# Changing a minibinder against Bacillus cereus FliK

The surface covered on FliK, the flagellar hook-length control protein of Bacillus cereus, consisted mostly of β-strands, with nonpolar patches among polar side chains and loops around the rim. The 65-residue binder laid its fourth strand between target strands and rested its other strands and loops nearby. Every effect on binding described here came from a calculation on computed structures, not from an experiment.

Target: MGGNVTFNTNGPIIGTALTHITGTGNIIINTIGTYVAEFQLVATRENQFSFALNGTPIPGGRFGTGSPHSINQGTVAFTVTAVPSTLTLINNISSAGTITLSNNDGGSLTSVSASISIFQVG

Starting binder: MSVELYRRRFDTEAEAEAEAERLRAQGYQVLVEQLPLARGQRRLRWQVVYTPYTGSAKSLYAPVR

Structure prediction before any mutation:
């Protein structure tokens, strides 16, 4: 298992199916159903990341970029059949090994280095 | 399974929130999020993500650790 991206800021929340404790990499899914999740991140090296459900990379959910300081972005749909389940965004065996996210590529002020949006769609 | 998320990008939070409000009035489930920027990228850092499905939704952010 690769390292998890951790999130220190909770953005908007709608409904009760999705919970997250700041500072962790764990997004807890509390309602059976169908979900779509997307991520975007910028790191200081080329990288490969995947959403994982209960520690298992979700099929079709691994995305990469070959360029430092570029956007890696991906979207995956998945079904949750048992709750609680845990969704994570993992460094899925990037060639550079440990990946450091970057938060200053757009200018001198700090910026978001990664974001995730998750929607329950069924 | 084929489910689509739709996306619009804007230069400012105010523009994104206005579009989000318009889309919610039309019945969409909408999140407004700030995007990471690639090296040299200076614009379009606000994203409205939306879908016609009205279940739960959430967004999360990470800065540099």
């Amino acid at each position: 298992m690769g390292g998890n991206v951790t999130f220190n800021t909770n953005g908007p929340i709608i409904g009760t199916a999705l919970t997250h404790i700041t500072g962790t990499g764990n997004i807890i899914i509390n309602t059976i159903g169908t979900y779509v999740a997307e991520f975007q991140l910028v790191a200081t090296r080329e990288n490969q990341f995947s959403f994982a459900l209960n520690g298992t990379p979700i099929p079709g959910g691994r995305f990469g970029t070959g360029s430092p300081h570029s956007i890696n972005q991906g979207t995956v749909a998945f079904t949750v059949t048992a709750v609680p389940s845990t969704l994570t965004l993992i460094n899925n065996i990037s060639s550079a090994g440990t990946i450091t996210l970057s938060n200053n590529d757009g200018g001198s002020l700090t910026s978001v280095s990664a974001s995730i949006s998750i929607f329950q769609v069924g | 399974m084929s489910v689509e998320l739709y996306r619009r990008r804007f230069d400012t939070e105010a523009e994104a929130e206005a579009e989000a409000e318009r889309l919610r009035a039309q019945g969409y489930q909408v999140l407004v999020e700030q995007l990471p920027l690639a090296r040299g990228q200076r614009r379009l850092r606000w994203q409205v993500v939306y879908t016609p499905y009205t279940g739960s939704a959430k967004s999360l952010y990470a800065p540099v650790r």

Each variant was compared with the reference, meaning the best design up to that point. Changes were always in the binder.

## L31→F

L31, in strand 2, lay against target S117 and F119. With L31→F, predicted binding held steady. The ring also reached target P12 and I14, but the wider contact brought no clear benefit, and leucine stayed.

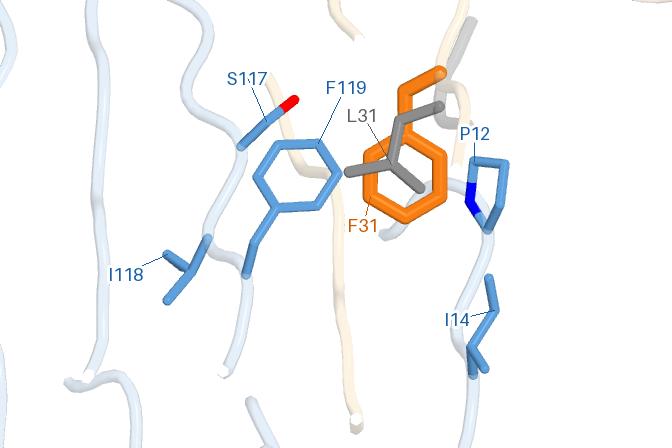
L31→F near target P12, I14, S117 and F119, with the old side chain gray, the new one orange and target residues blue. These views use one predicted model apiece and draw its polar contacts as dashes; the description keeps to bonds found in a majority of the models.

## L35→E/S59→L

Loop residue L35 touched target Q40, while S59 in strand 4 made backbone hydrogen bonds with target G11 and P12. Carrying both changes, the binder was predicted to bind far worse than the reference. It could not be placed reliably, so the new charge and the added bulk both remained suspects.

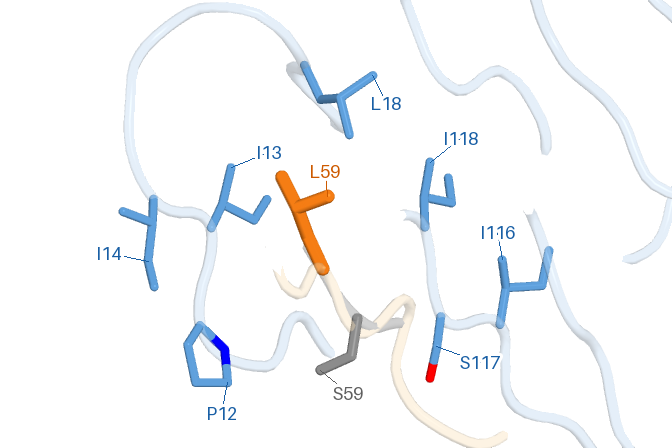
S59→L beside target P12, I13 and I14.

## R42→K/S56→Y

Loop residue R42 grazed target G106. S56, in strand 4, hydrogen-bonded to the backbone of target T16, A17 and Q120. Modeling suggested that the binder lost much of its affinity, and gave no dependable pose. Tyrosine probably fitted poorly in the serine's place, though it was not tested alone.

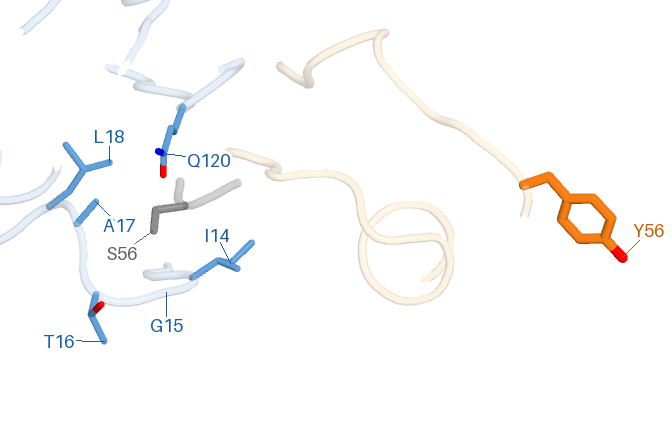
S56→Y, overlaid on the earlier pose, near target T16, A17 and Q120.

## Q34→A/L37→W

Q34 in strand 2 rested on target V112, and loop residue L37 on target G106. The computed verdict was weaker binding. A34 only brushed the target, while W37 met target D105 and G106. Either lost packing or the bulky ring could have been responsible.

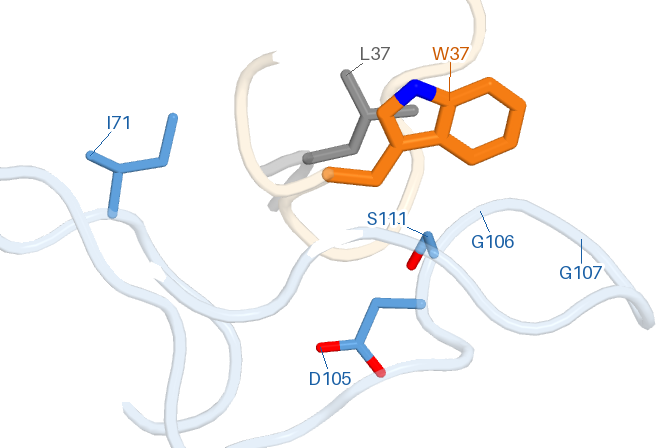
L37→W near target D105 and G106.

## Q41→N

Loop residue Q41 made only glancing contact with target I71 and G106. With Q41→N, modeled binding stayed about level. Asparagine skimmed target D105 and G106, which suggested a peripheral position, and it was not kept.

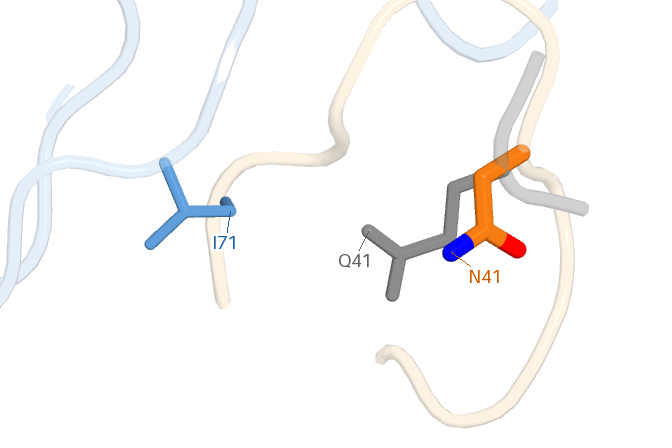
Q41→N beside target I71.

## P63→E

P63, at the end of strand 4, touched target N8 and made a backbone hydrogen bond to target S113. Carrying P63→E, the binder improved on the reference in predicted binding, and the change was kept.

E63 lay against target V112 and its backbone bonded to target N8 and N103, while binder V64 took over the bond to S113. Proline lacks an amide hydrogen and restricts the chain, so its removal may have mattered more than the added charge.

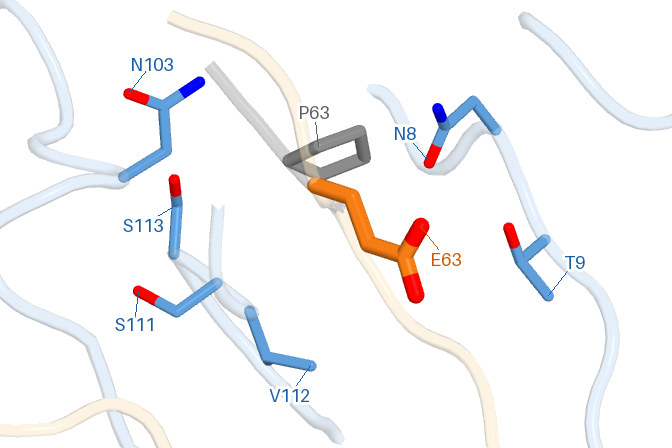
P63→E among target N8, N103, V112 and S113.

## S56→P

The S56 hydroxyl bonded to the backbone of target T16 and A17. Modeling suggested that the binder lost affinity upon S56→P. Proline preserved the backbone pairing with target Q120 but had no hydroxyl for those two bonds, a likely cause of the loss.

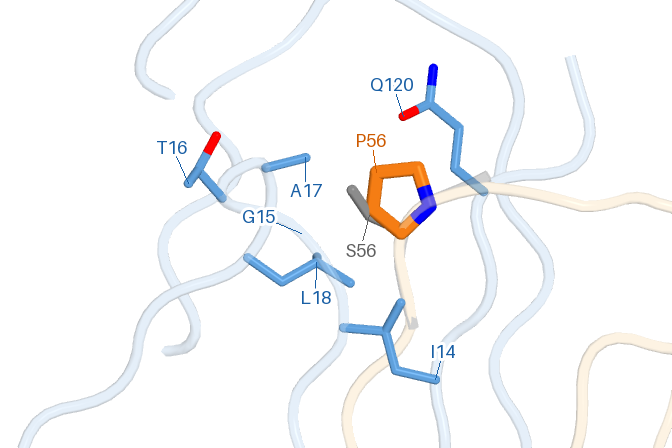
S56→P beside target T16, A17 and Q120.

## A57→F

A57, in strand 4, paired with the backbone of target I14 and sat against I14 and F119. The predicted verdict was much weaker binding. Phenylalanine kept those contacts and added target P12, but binder V3, L31 and L37 each lost a contact. The ring may have shifted how the whole binder sat.

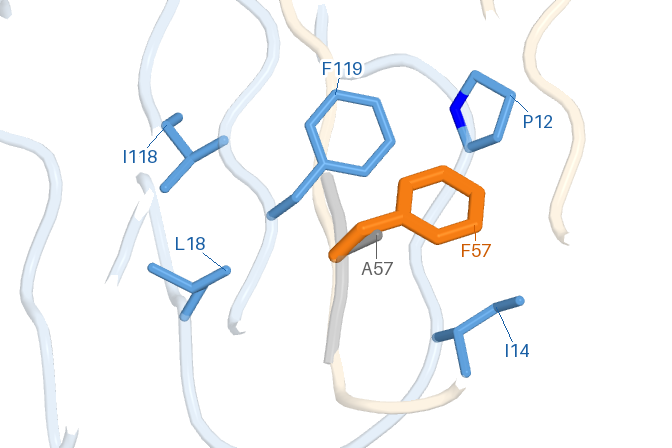
A57→F near target P12, I14 and F119.

## L37→K/Y53→M

These loop residues touched target G106 and V121, respectively. With L37→K/Y53→M, computed binding weakened sharply. K37 reached target D105 and M53 still met V121, but binder R39 and G40 lost their hold on D105. A disturbed loop may have outweighed any charge attraction, although losing the tyrosine could also have contributed.

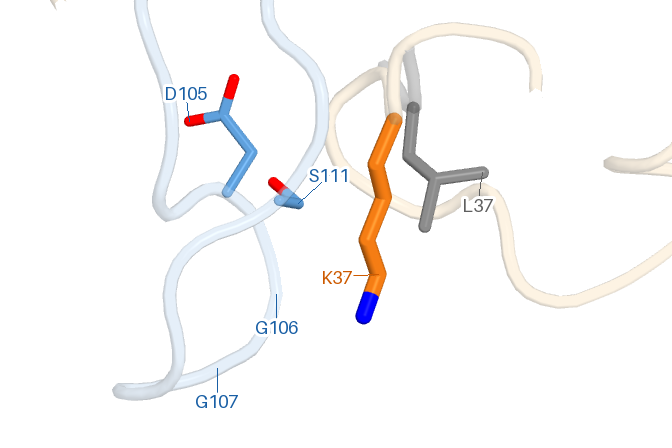
L37→K near target D105 and G106.

## Q34→L/S56→Y

Q34 contacted target V112, and S56 nestled against target G15 to A17. Carrying this pair, the binder was expected to bind far more weakly than the reference. No trustworthy pose emerged. A second such result with Y56 pointed toward the tyrosine, without isolating it.

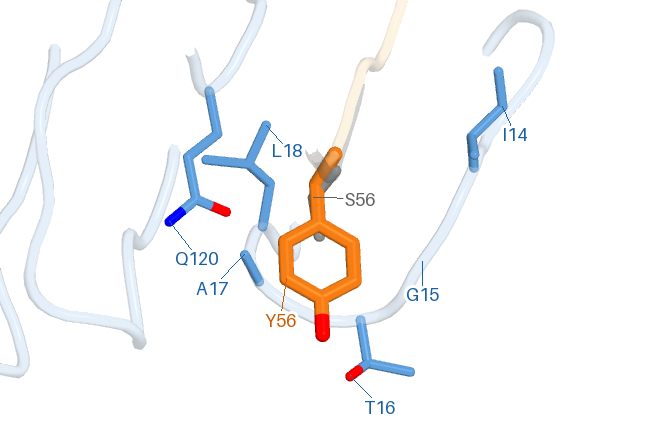
S56→Y beside target G15, T16 and A17.

## L37→H/R65→Y

L37 lay on target G106, while terminal R65 grazed target T100, L101 and N103. Modeling indicated that the binder lost affinity. H37 added contact with target D105, and Y65 remained marginal. Binder G40 and V64 lost backbone bonds to target D105 and S113, respectively, so either change might have done the harm.

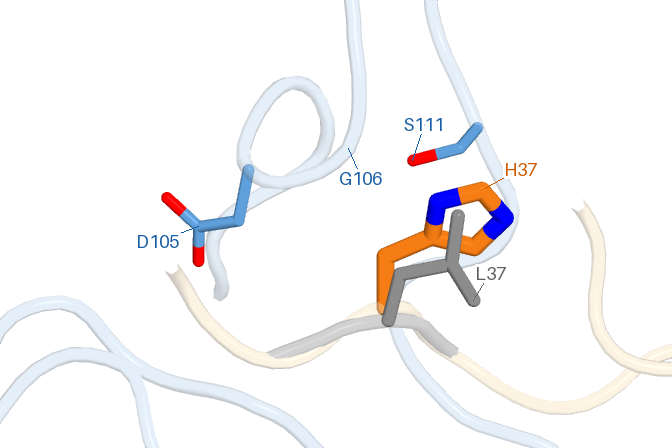
L37→H near target D105, G106 and S111.

## S56→L/A57→H

These small strand 4 neighbors lay along target I14 to A17 and reached F119 and Q120. The modeled verdict was far poorer binding, with no reliable placement. Crowding seemed plausible, given the earlier results with large side chains at both positions.

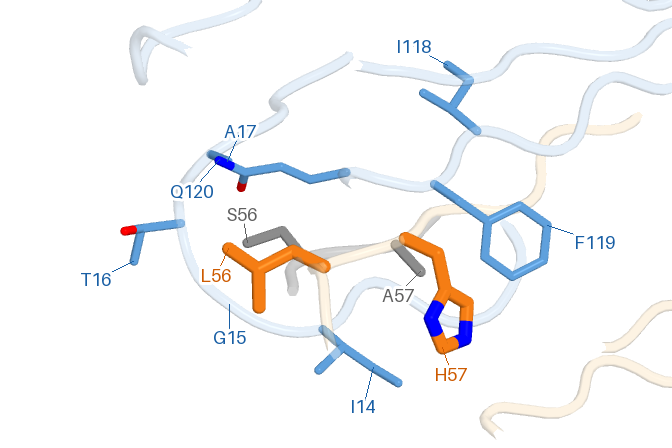
S56→L/A57→H near target I14, A17, F119 and Q120.

## P36→V/Y53→E

Loop residue P36 sat among target Q40, L41, V42, V112 and S113, and Y53 covered target V121. With P36→V/Y53→E, predicted binding fell steeply. The pose was too uncertain to read. Proline may have shaped the loop, or glutamate may have suited the nonpolar V121 poorly.

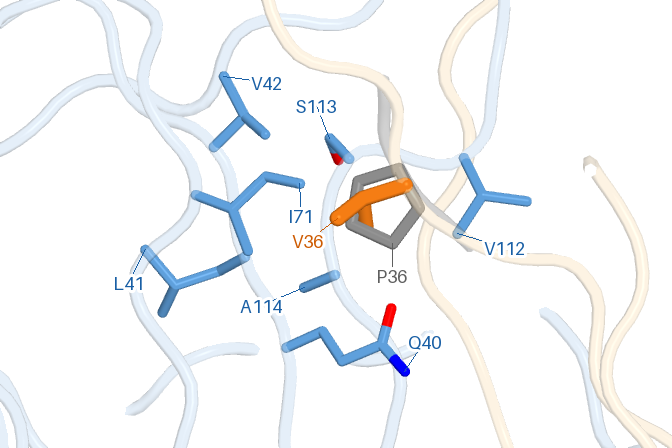
P36→V among target Q40, L41, V42 and V112.

## E33→I/K58→V

E33, in strand 2, hydrogen-bonded to target Q40 and S117 but lay near the like charge of target E38. K58, in strand 4, bonded to target N10 and lay against I13 and L18. Carrying both changes, the binder surpassed the reference in predicted binding, and both were kept.

I33 touched the target only lightly. V58 retained the backbone pairing with target I118 and packed against I13, L18 and I118. Relief of charge repulsion and a strand-favoring side chain in a nonpolar patch were both plausible reasons, and no variant separated them.

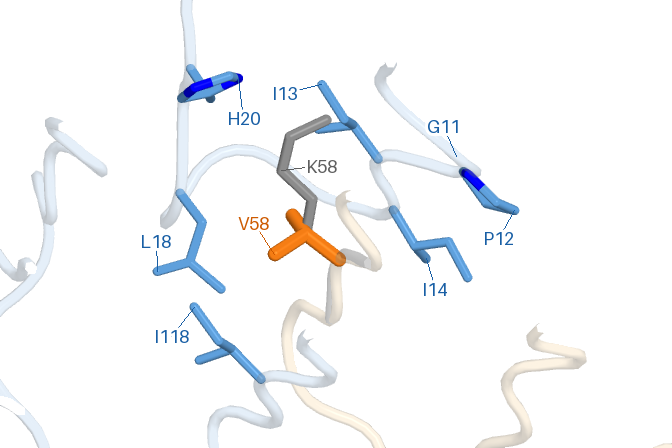
K58→V among target I13, L18 and I118.

## L35→F

L35 rested on target Q40. Modeling suggested that the binder retained its affinity upon L35→F. The ring added target I71, while binder R39 lost a salt bridge to target D105, perhaps an even trade. The reference stood.

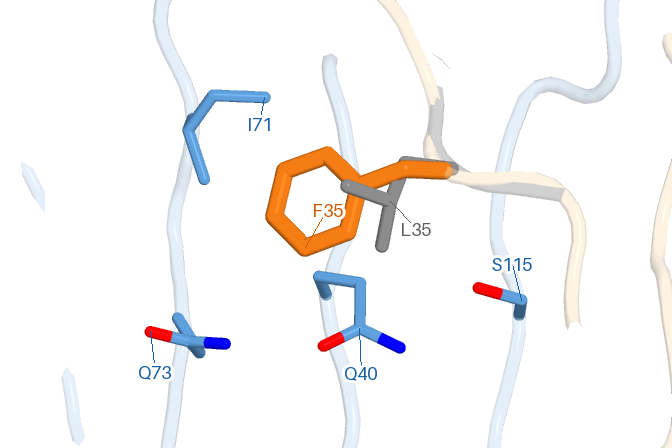
L35→F near target Q40 and I71.

## L35→F/V49→L

L35 touched target Q40, and V49 in strand 3 touched target F119. The computed verdict was essentially unchanged binding. F35 again reached target I71 and L49 stayed on F119, so the extra bulk seemed merely tolerated. Neither change was kept.

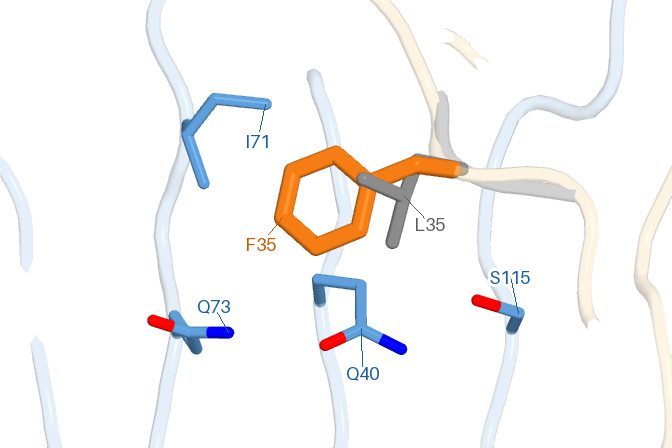
L35→F beside target Q40, I71 and Q73.

## V49→L

Here V49, against target F119, was changed alone. With V49→L, predicted binding held about steady. Leucine also met target E38, a charged neighbor that probably offered it little, and valine stayed.

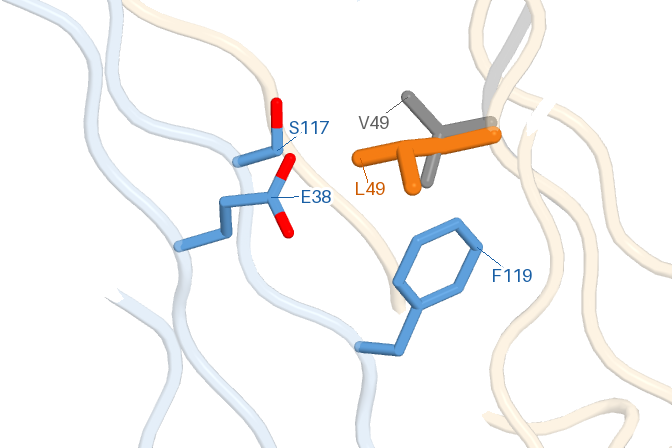
V49→L near target E38 and F119.

## L5→P/L60→M

Loop residue L5 covered target V36 and F119. L60, in strand 4, touched target F7, N10, H20 and I27 and paired with the backbone of I116. Carrying L5→P/L60→M, the binder was predicted to bind better than the reference, and both changes were kept.

P5 had the same partners as before, while M60 traded target N10 for packing against I116. Flexible methionine may have fitted this largely nonpolar pocket better, or proline may have steadied the loop. Neither was tested alone.

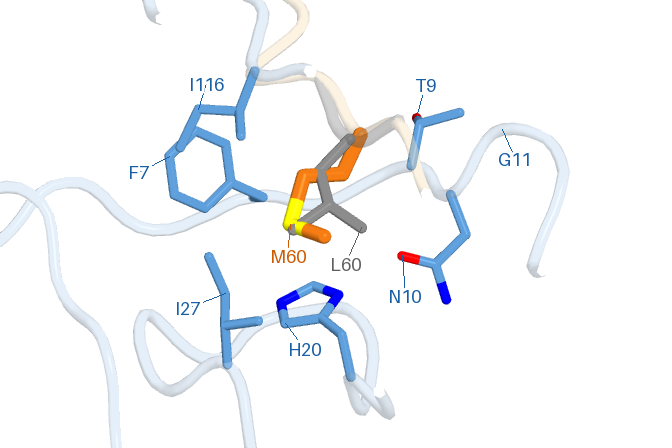
L60→M among target F7, H20, I27 and I116.

## What FliK wants from a binder

The best design carried L5→P/E33→I/K58→V/L60→M/P63→E and was predicted to bind far better than the start.

Final binder: MSVEPYRRRFDTEAEAEAEAERLRAQGYQVLVIQLPLARGQRRLRWQVVYTPYTGSAVSMYAEVR

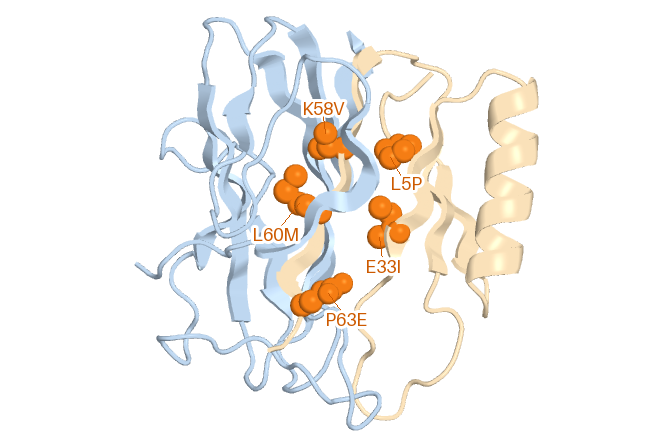
The final complex, with the target pale blue, the binder pale orange and side chains differing from the start as orange spheres.

The predictions favored an interface built on binder residues 56 to 63, bonded through their backbone to the target's strands. Small side chains suited the start of this stretch: serine at 56, bonding to target T16 and A17, and alanine at 57, against target I14 and F119. Farther along, the favored design placed valine at 58 against target I13, L18 and I118, and methionine at 60 against target F7, I27 and I116, though each arrived with a second change. Glutamate in place of proline at 63 was the only gain traced to a single change.

Elsewhere, the favored design had an uncharged residue at 33 near target E38 and proline at 5 on target V36 and F119. It also kept P36, L37 and Y53, whose replacements fared poorly but were only tried in pairs.

The predictions argued most clearly against bulk at 56 or 57 and proline at 56. Larger nonpolar side chains at 31, 35 and 49 added contacts without improving modeled binding.